# Nanobody substitutions against ribosomal protein uS19c

The target is small ribosomal subunit protein uS19c.

Target sequence: MTRSLKKNPFVANHLLRKIEKLNKKAEKEIIVTWSRASTIIPTMIGHTIAIHNGREHLPIYITDRMVGHKLGEFAPTLNFRGHAKNDNKSRR

Starting nanobody: QGQLVESGGGLVQPGGSLRLSCADAGDISDVAVLAWYRQAPGKERELVARITTGGYTYYADFVKGRFTISRDNAKSTLYLQMNSLKPEDTAMYYCARRDKSRDGRPYWGQGTRVTVSA

Backbone model:
């Protein structure tokens, strides 16, 4: 069984439309998204996308090397607490 | 100073060709995107073509197949080869650059005028 695989990366529609609009006008605007599952595609290069990490939107500048990765890979979630609370740090 | 400088515009007949050049005064390794935009009289500025450092290109629907964007990294120069020109291609053509920095604001040259008329 041989299949022909055509890569169709997922990109949220609001992201596609915003990128297209900004590229047409050469405008600078931070693009805010909750879509951590969207794949970075070449039309995004040169934009700053603020990606939600569970608490806030982290601004991430998109470069050629990021193409093919998902946006969430660059905004690690803040709820990673693989430990019980311990108090040896909050003293600042 | 150390600015984008467009050249190669002029008056050409319909069906003719021009090659626009943009001298990029900066190190191209700092650049994320280079592009050509145009603004015709009475119209808003619009994207013509863009090229990334990695070589990805994009062309607006109205120029697809007639224009070719390219870049010479050794000379830090961006080109736009325009073939089969039409009167509606008459516009000021601008080279634009967006740097790789987080605050990379797009910036522009002064433009070169292209006039296509019989």
């Amino acid at each position: 069984m041989t299949r022909s695989l055509k890569k169709n990366p997922f990109v949220a529609n609001h992201l596609l439309r915003k990128i297209e609009k900004l590229n047409k006008k050469a405008e600078k605007e931070i693009i805010v998204t909750w879509s951590r599952a969207s794949t970075i595609i070449p039309t995004m290069i040169g934009h700053t996308i603020a990606i939600h990490n569970g608490r806030e939107h982290l601004p991430i500048y998109i470069t050629d090397r990021m193409v093919g990765h998902k946006l969430g890979e660059f905004a690690p979630t803040l709820n990673f607490r693989g430990h019980a609370k311990n108090d040896n740090k909050s003293r600042r | 100073q150390g600015q984008l400088v467009e050249s190669g515009g002029g008056l050409v007949q319909p069906g003719g060709s021009l090659r626009l050049s943009c001298a990029d005064a900066g190190d191209i390794s700092d650049v994320a995107v280079l592009a050509w935009y145009r603004q015709a009289p009475g119209k808003e500025r619009e994207l013509v073509a863009r090229i990334t450092t990695g070589g990805y290109t994009y062309y607006a629907d109205f120029v697809k197949g007639r224009f070719t964007i390219s870049r010479d990294n050794a000379k830090s120069t961006l080109y736009l080869q325009m073939n089969s020109l039409k009167p509606e291609d008459t516009a000021m053509y601008y080279c634009a650059r967006r740097d790789k920095s987080r605050d990379g604001r797009p910036y522009w040259g002064q433009g070169t005028r292209v006039t296509v008329s019989a």

All structures and binding outcomes here are computed predictions, and none has been tested by experiment.

## R98D and R102V

Problem: In CDR3 of the starting nanobody, our first parent, R98 hydrogen-bonds to the target's E27 backbone and rests on G46, while binder R102 grazes target K28 and Y61. What do R98D and R102V do?

Solution: Predicted affinity is about unchanged, so the parent stays. D98 has no lasting contact and binder Y37 loses its bond to the target's N23 backbone, but V102 meets target I30, perhaps compensating.

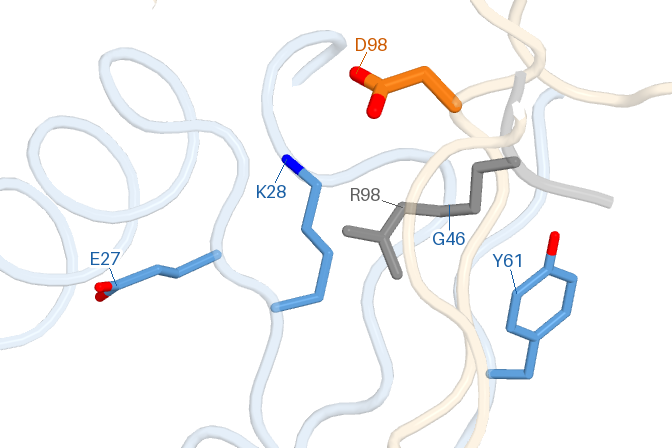
R98D near target E27, K28, G46 and Y61, with the old side chain gray, the new one orange and target residues blue. Here and below, any dashes link polar atoms that lie close in one sampled model; the text goes by what most predictions agree on, which may be fewer bonds.

## A32V and R105I

Problem: Binder A32 in CDR1 brushes target I45, G46 and Y61, and R105 in CDR3 just reaches target K28. How does a mutant with A32V and R105I fare?

Solution: It is expected to enhance affinity and becomes the parent. V32 sits against target Y61, and I105 against target K28. Added nonpolar contact and less positive charge beside a lysine could both help, though neither substitution is tested alone.

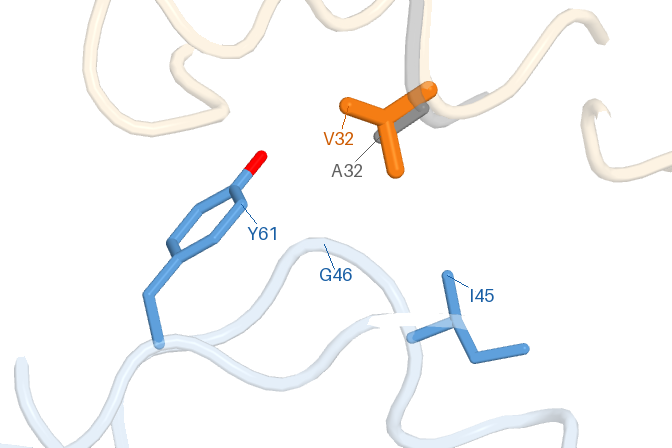
A32V beside target I45, G46 and Y61.

## Y58L

Problem: In the binder's CDR2, Y58 leans on target T43. What follows from Y58L?

Solution: This is a predicted gain, and it is carried forward. L58 touches both N23 and T43 on the target, and binder R50 gains a hydrogen bond to N23, although binder R98 loses its bond to target E27. The smaller leucine may let this patch settle more closely.

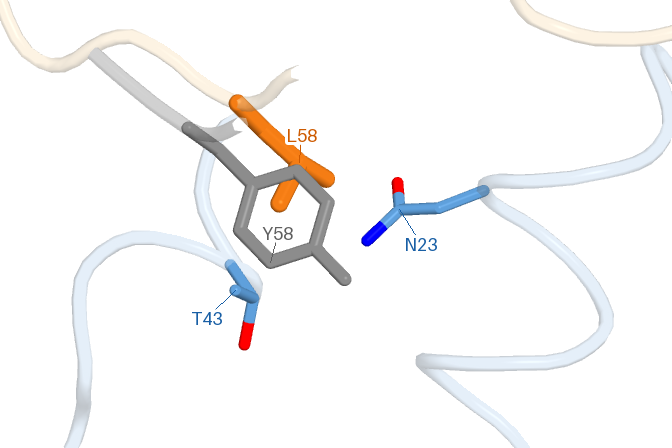
Y58L with target N23 and T43.

## T52H and Y56S

Problem: Also in CDR2, T52 contacts target I45 and hydrogen-bonds to D64, while binder Y56 covers target P42, I45 and V67. What happens with T52H and Y56S?

Solution: A large loss is predicted, and the parent stays. The mutant cannot be placed reliably on the target. Histidine may not fit the threonine's space, and serine is probably too small to cover the nonpolar patch.

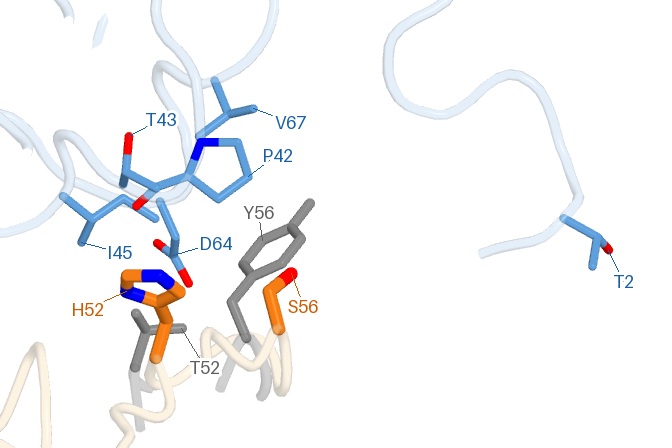
T52H and Y56S near target P42, I45, D64 and V67.

## T53S and K100G

Problem: T53 in CDR2 skims target D64. K100 in CDR3 lies on target Y61, near the similarly charged R65. Where do T53S and K100G lead?

Solution: The pair is expected to reduce affinity and is dropped. S53 hydrogen-bonds to target D64 and the G100 backbone to Y61, but binder D103 loses its backbone bond to target K28. Giving up the lysine's packing for a flexible glycine may outweigh the new bonds.

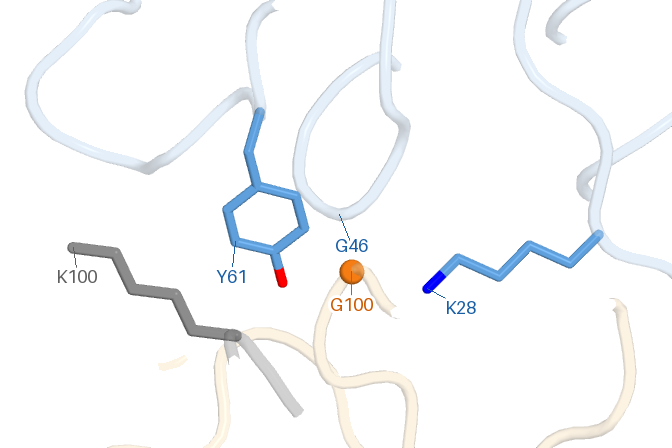
K100G near target K28, G46 and Y61, with the parent laid onto the mutant's pose.

## T53S and R98P

Problem: Binder T53 lightly touches target D64, and binder R98 rests on target G46. What if T53S comes with R98P?

Solution: Predicted affinity falls sharply, and the mutant, with no dependable placement, is set aside. Proline may distort CDR3, since aspartate at 98 is tolerated in an earlier pair, but its effect is not isolated.

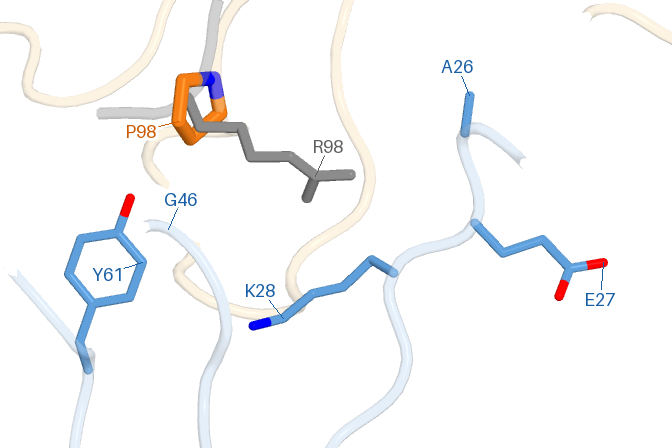
R98P laid onto the parent's pose, near target E27, K28, G46 and Y61.

## D30S and V32P

Problem: In CDR1, D30 has no stable target contact, while V32 presses on target Y61 and T63. What comes of D30S and V32P?

Solution: The result is a predicted loss, so neither is kept. S30 still has no partner, P32 holds target Y61 but not T63, and binder D103 loses its bond to target K28. Proline's rigid backbone may reshape the loop.

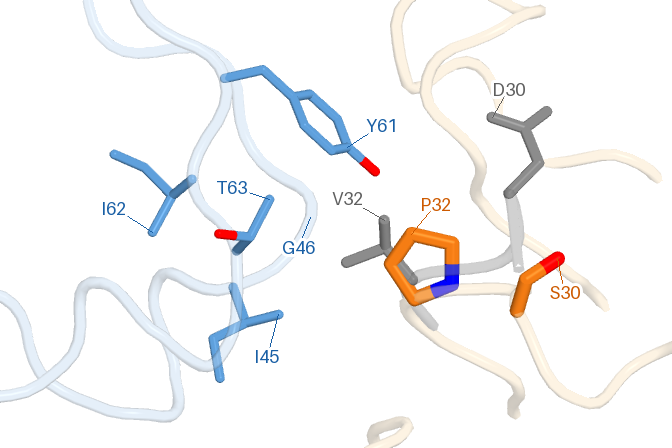
V32P and D30S with target I45, G46, Y61 and T63.

## V33H and D99I

Problem: V33 in CDR1 sits against target I45, and D99 in CDR3 grazes target Y61. How do V33H and D99I compare?

Solution: They are expected to reduce affinity and are discarded. The I99 backbone bonds to target Y61, but H33 only brushes I45 and G46. Binder L47 and L58 also lose contact with target N23 and T43, respectively. A larger, polar ring may suit the I45 patch poorly.

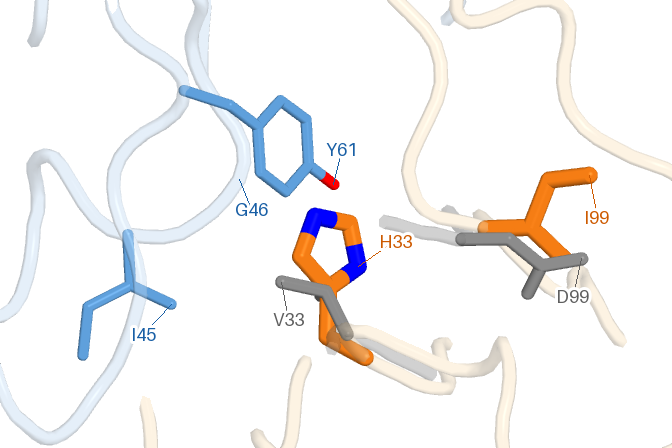
V33H and D99I beside target I45, G46 and Y61.

## L58E

Problem: Binder L58 lies against target N23 and T43. What does a negative charge, L58E, do here?

Solution: It brings a large predicted loss, and leucine stays. E58 touches target T43 and bonds to its backbone, but leaves N23, which also loses its bond from binder R50. One new hydrogen bond probably cannot repay the cost of stripping water from a carboxylate.

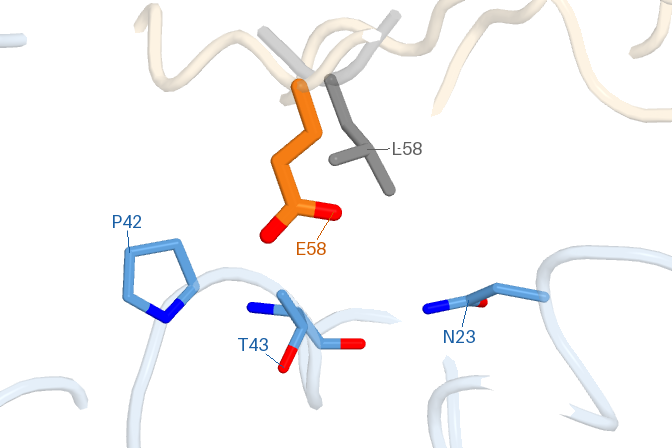
L58E with target N23, P42 and T43.

## R50Y and D99N

Problem: R50 in CDR2 hydrogen-bonds to target N23 and the backbones of P42 and I45. Binder D99 skims target Y61. What is the effect of R50Y with D99N?

Solution: The mutant is expected to reduce affinity greatly and is rejected. No trustworthy complex emerges. Tyrosine cannot reproduce arginine's several hydrogen bonds, a plausible cause, though D99N may contribute.

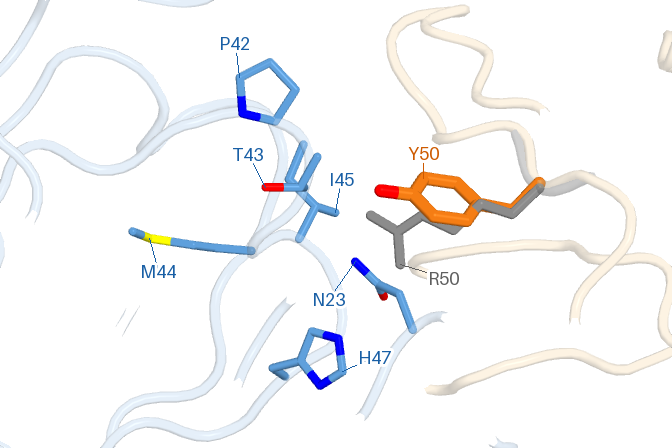
R50Y laid onto the parent's pose, near target N23, P42, T43 and I45.

## D103G and I105L

Problem: In CDR3, the D103 backbone bonds to target K28, which binder I105 also touches. Do D103G and I105L change anything?

Solution: Predicted affinity holds about level, and the parent remains. L105 keeps the contact with target K28, while the G103 backbone bonds to target T48 instead. These look like roughly even exchanges.

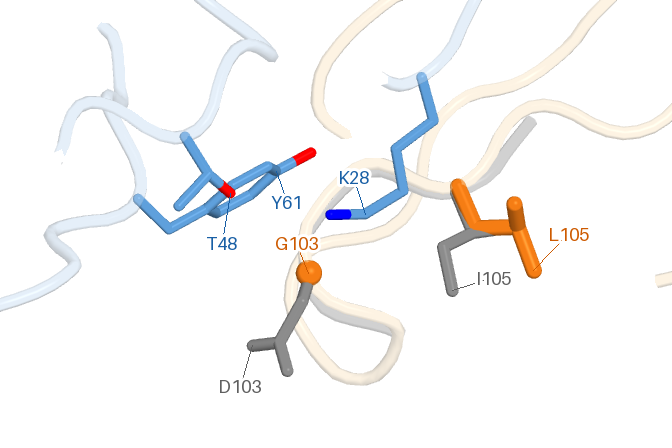
D103G and I105L near target K28, T48 and Y61.

## T53S and K100P

Problem: Binder T53 just reaches target D64, and binder K100 rests on target Y61 near R65. How does T53S fare alongside K100P?

Solution: A loss is predicted, and the parent is retained. S53 bonds to target D64 and P100 still meets Y61, but binder D103 loses its bond to target K28. Proline may strain CDR3, although T53S, present only in losing mutants, could share the blame.

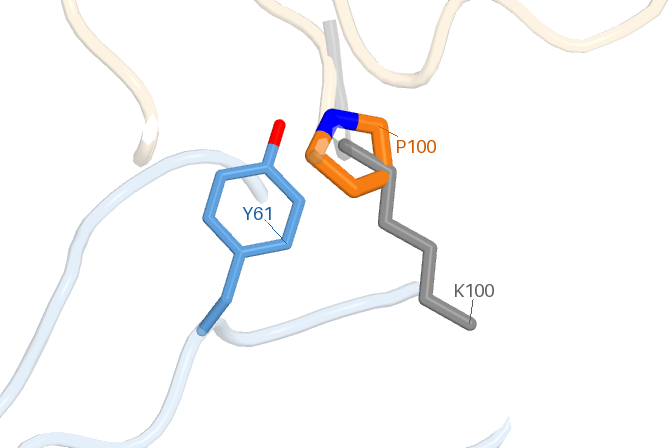
K100P beside target Y61.

## V33M and P106I

Problem: Binder V33 contacts target I45, and P106 in CDR3 brushes target A26 and K28. What do V33M and P106I bring?

Solution: Together they are expected to reduce affinity, so both are dropped. I106 settles on target A26, but M33 has no lasting contact and binder D103 loses its bond to target K28. Being nonpolar may not be enough at 33 without valine's compact shape.

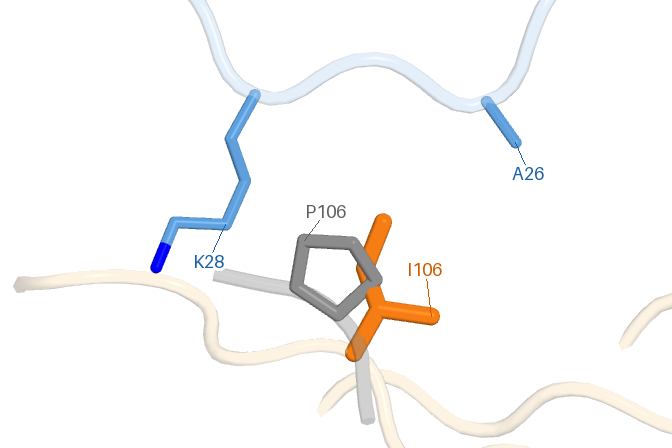
P106I with target A26 and K28.

## R50M

Problem: Binder R50 bonds to target N23 and the P42 and I45 backbones. What does R50M do by itself?

Solution: The predicted loss is large, and arginine stays. The mutant has no reliable binding position. Methionine is long and flexible but its side chain donates no hydrogen bonds, suggesting that arginine's polar tip is what matters.

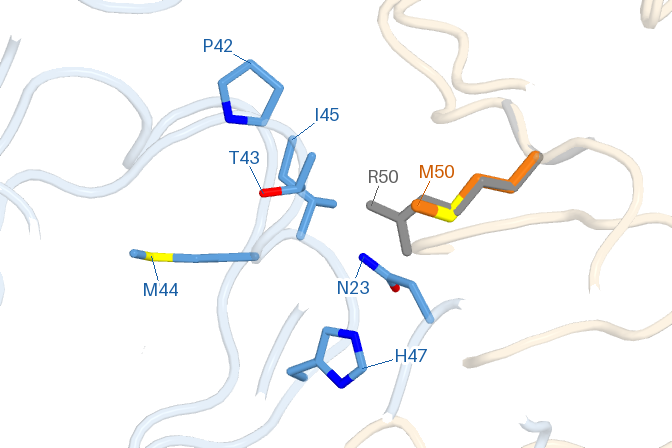
R50M laid onto the parent's pose, near target N23, P42, T43 and I45.

## V32Y and D103L

Problem: Binder V32 touches target Y61 and T63, and binder D103 bonds through its backbone to target K28. What results from V32Y and D103L?

Solution: This mutant is expected to enhance affinity and becomes the parent. Y32 only grazes target Y61, but neighboring V31 now lies against Y61 and T63 and makes a backbone bond to Y61. The L103 backbone bonds to target T48, while binder R50 loses its bond to target P42. A shift in CDR1 may explain the gain, but either substitution could be responsible.

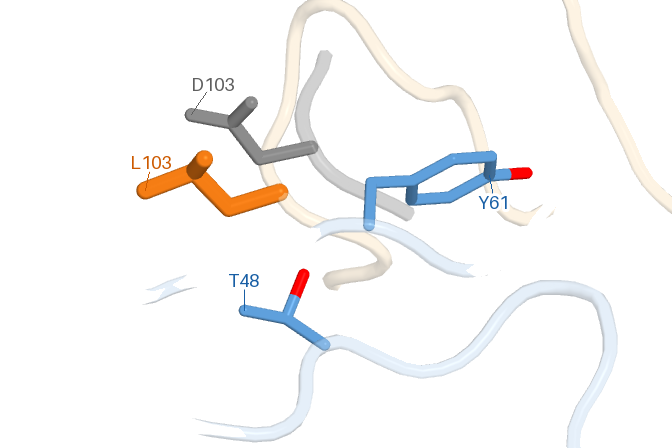
D103L near target T48 and Y61.

## V31F and I105Q

Problem: V31 in CDR1 contacts target Y61 and T63, with a backbone bond to Y61, and binder I105 leans on target K28. What about V31F and I105Q?

Solution: Little change in affinity is predicted, so the parent stands. F31 keeps the backbone bond and lies against target T63 and R65, and Q105 still meets target K28. Both positions seem to accept some variety.

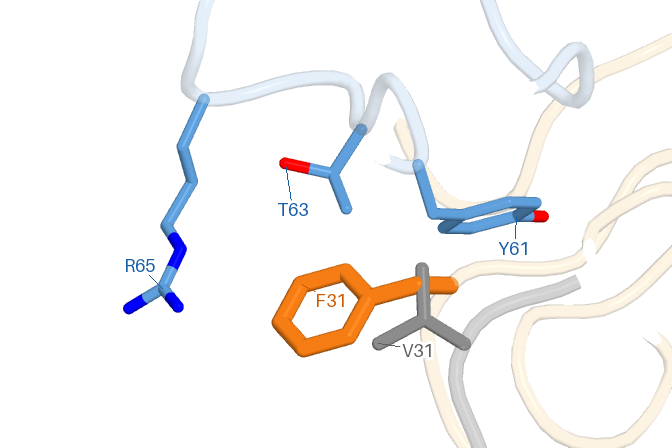
V31F with target Y61, T63 and R65.

## R50G

Problem: In this parent, R50 rests on target N23 and bonds to the I45 backbone. What happens when R50G removes the side chain?

Solution: It is expected to reduce affinity severely and is not kept. No convincing complex is modelled, probably because glycine supplies neither the packing nor the side-chain hydrogen bond.

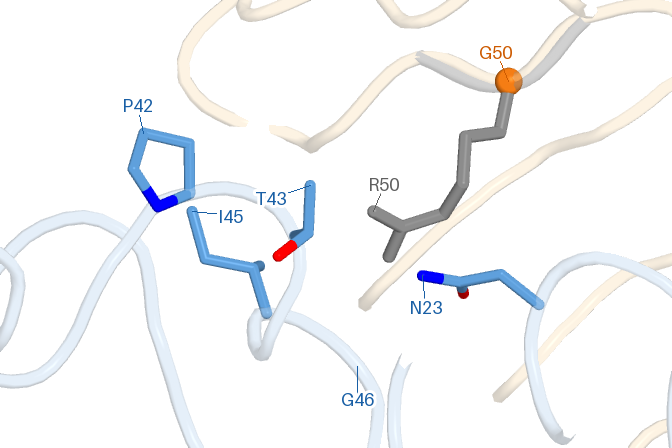
R50G laid onto the parent's pose, near target N23, P42, T43 and I45.

## V33I and T53D

Problem: Binder V33 sits on target I45 and G46, and binder T53 skims target D64. How do V33I and T53D turn out?

Solution: They give a large predicted loss, leaving the parent in place. I33 only brushes target I45 and G46, D53 puts a negative charge beside target D64, and binder V31 loses its hold on target Y61 and T63. Both repulsion and a poorer fit may contribute.

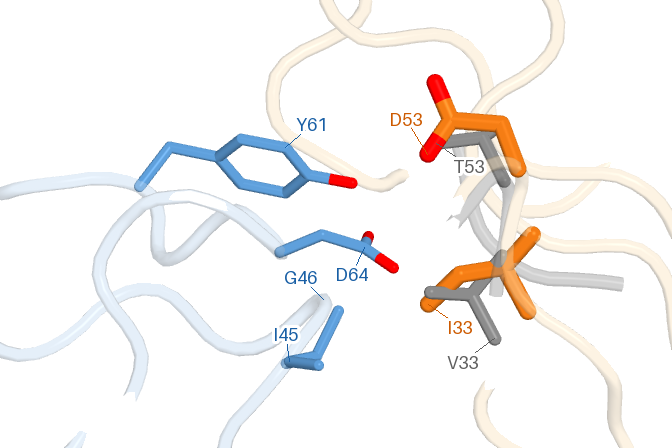
V33I and T53D near target I45, G46, Y61 and D64.

## R50S and K100R

Problem: Binder R50 engages target N23 and the I45 backbone, and binder K100 lies on target Y61. What do R50S and K100R yield?

Solution: A steep loss is predicted, and the mutant is discarded. R100 preserves the contact with target Y61, whereas S50 has no stable partner and binder L58 slips off target T43. That makes R50S the likelier cause.

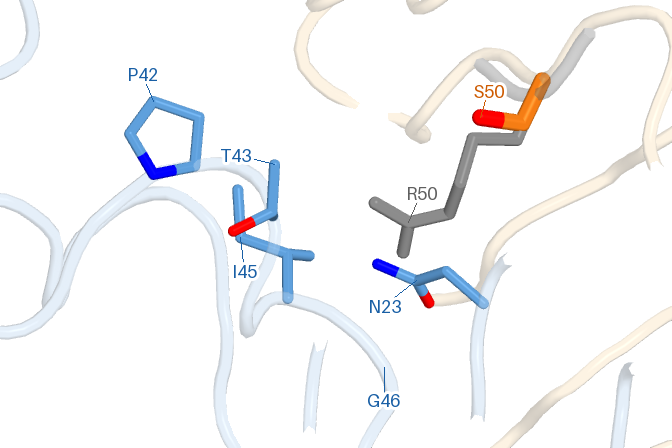
R50S with target N23, P42, T43 and I45.

## The resulting design

The best design is the V32Y and D103L mutant, which carries A32Y, Y58L, D103L and R105I relative to the start. It is expected to enhance affinity greatly over the starting nanobody, though its modelled interface is only moderately certain.

Final sequence: QGQLVESGGGLVQPGGSLRLSCADAGDISDVYVLAWYRQAPGKERELVARITTGGYTLYADFVKGRFTISRDNAKSTLYLQMNSLKPEDTAMYYCARRDKSRLGIPYWGQGTRVTVSA

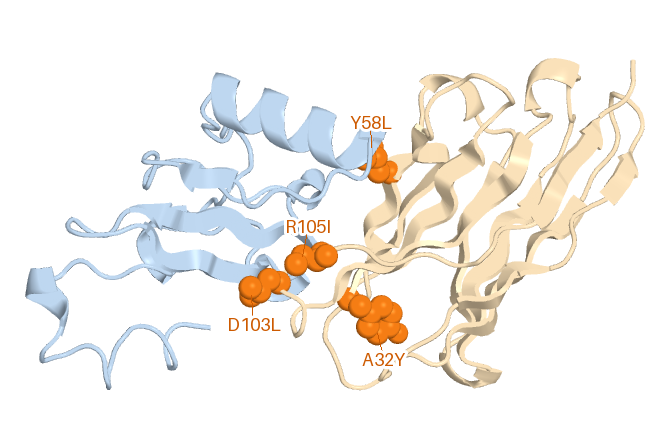
The final complex, with the target pale blue, the binder pale orange and side chains that differ from the start as orange spheres.

## What this target wants from a binder

The predictions favor a CDR2 fitted to target N23, P42, T43, I45 and D64. On the binder, that means arginine at 50 to reach the target backbone, and leucine at 58 over tyrosine or glutamate. It probably also means a small hydrogen-bonding T52 and an aromatic Y56, which are only tested together.

Around target I45, G46 and Y61, the favored binder has a compact valine at 33, a backbone bond from 31, and long side chains at 98 and 100, though aspartate at 98 is tolerated in one pair. Binder Y32, L103 and I105 each arrive in a paired gain, and uncharged leucine or glutamine at 105 also sits against target K28. Framework residues Y37, E44, L47 and W108 complete the interface along target N23 to A26.

The predictions argue most clearly against replacing binder R50 or putting glutamate at 58. Paired substitutions also caution against larger residues at 33, an acid at 53 facing target D64, proline at 32, 98 or 100, and glycine at 100.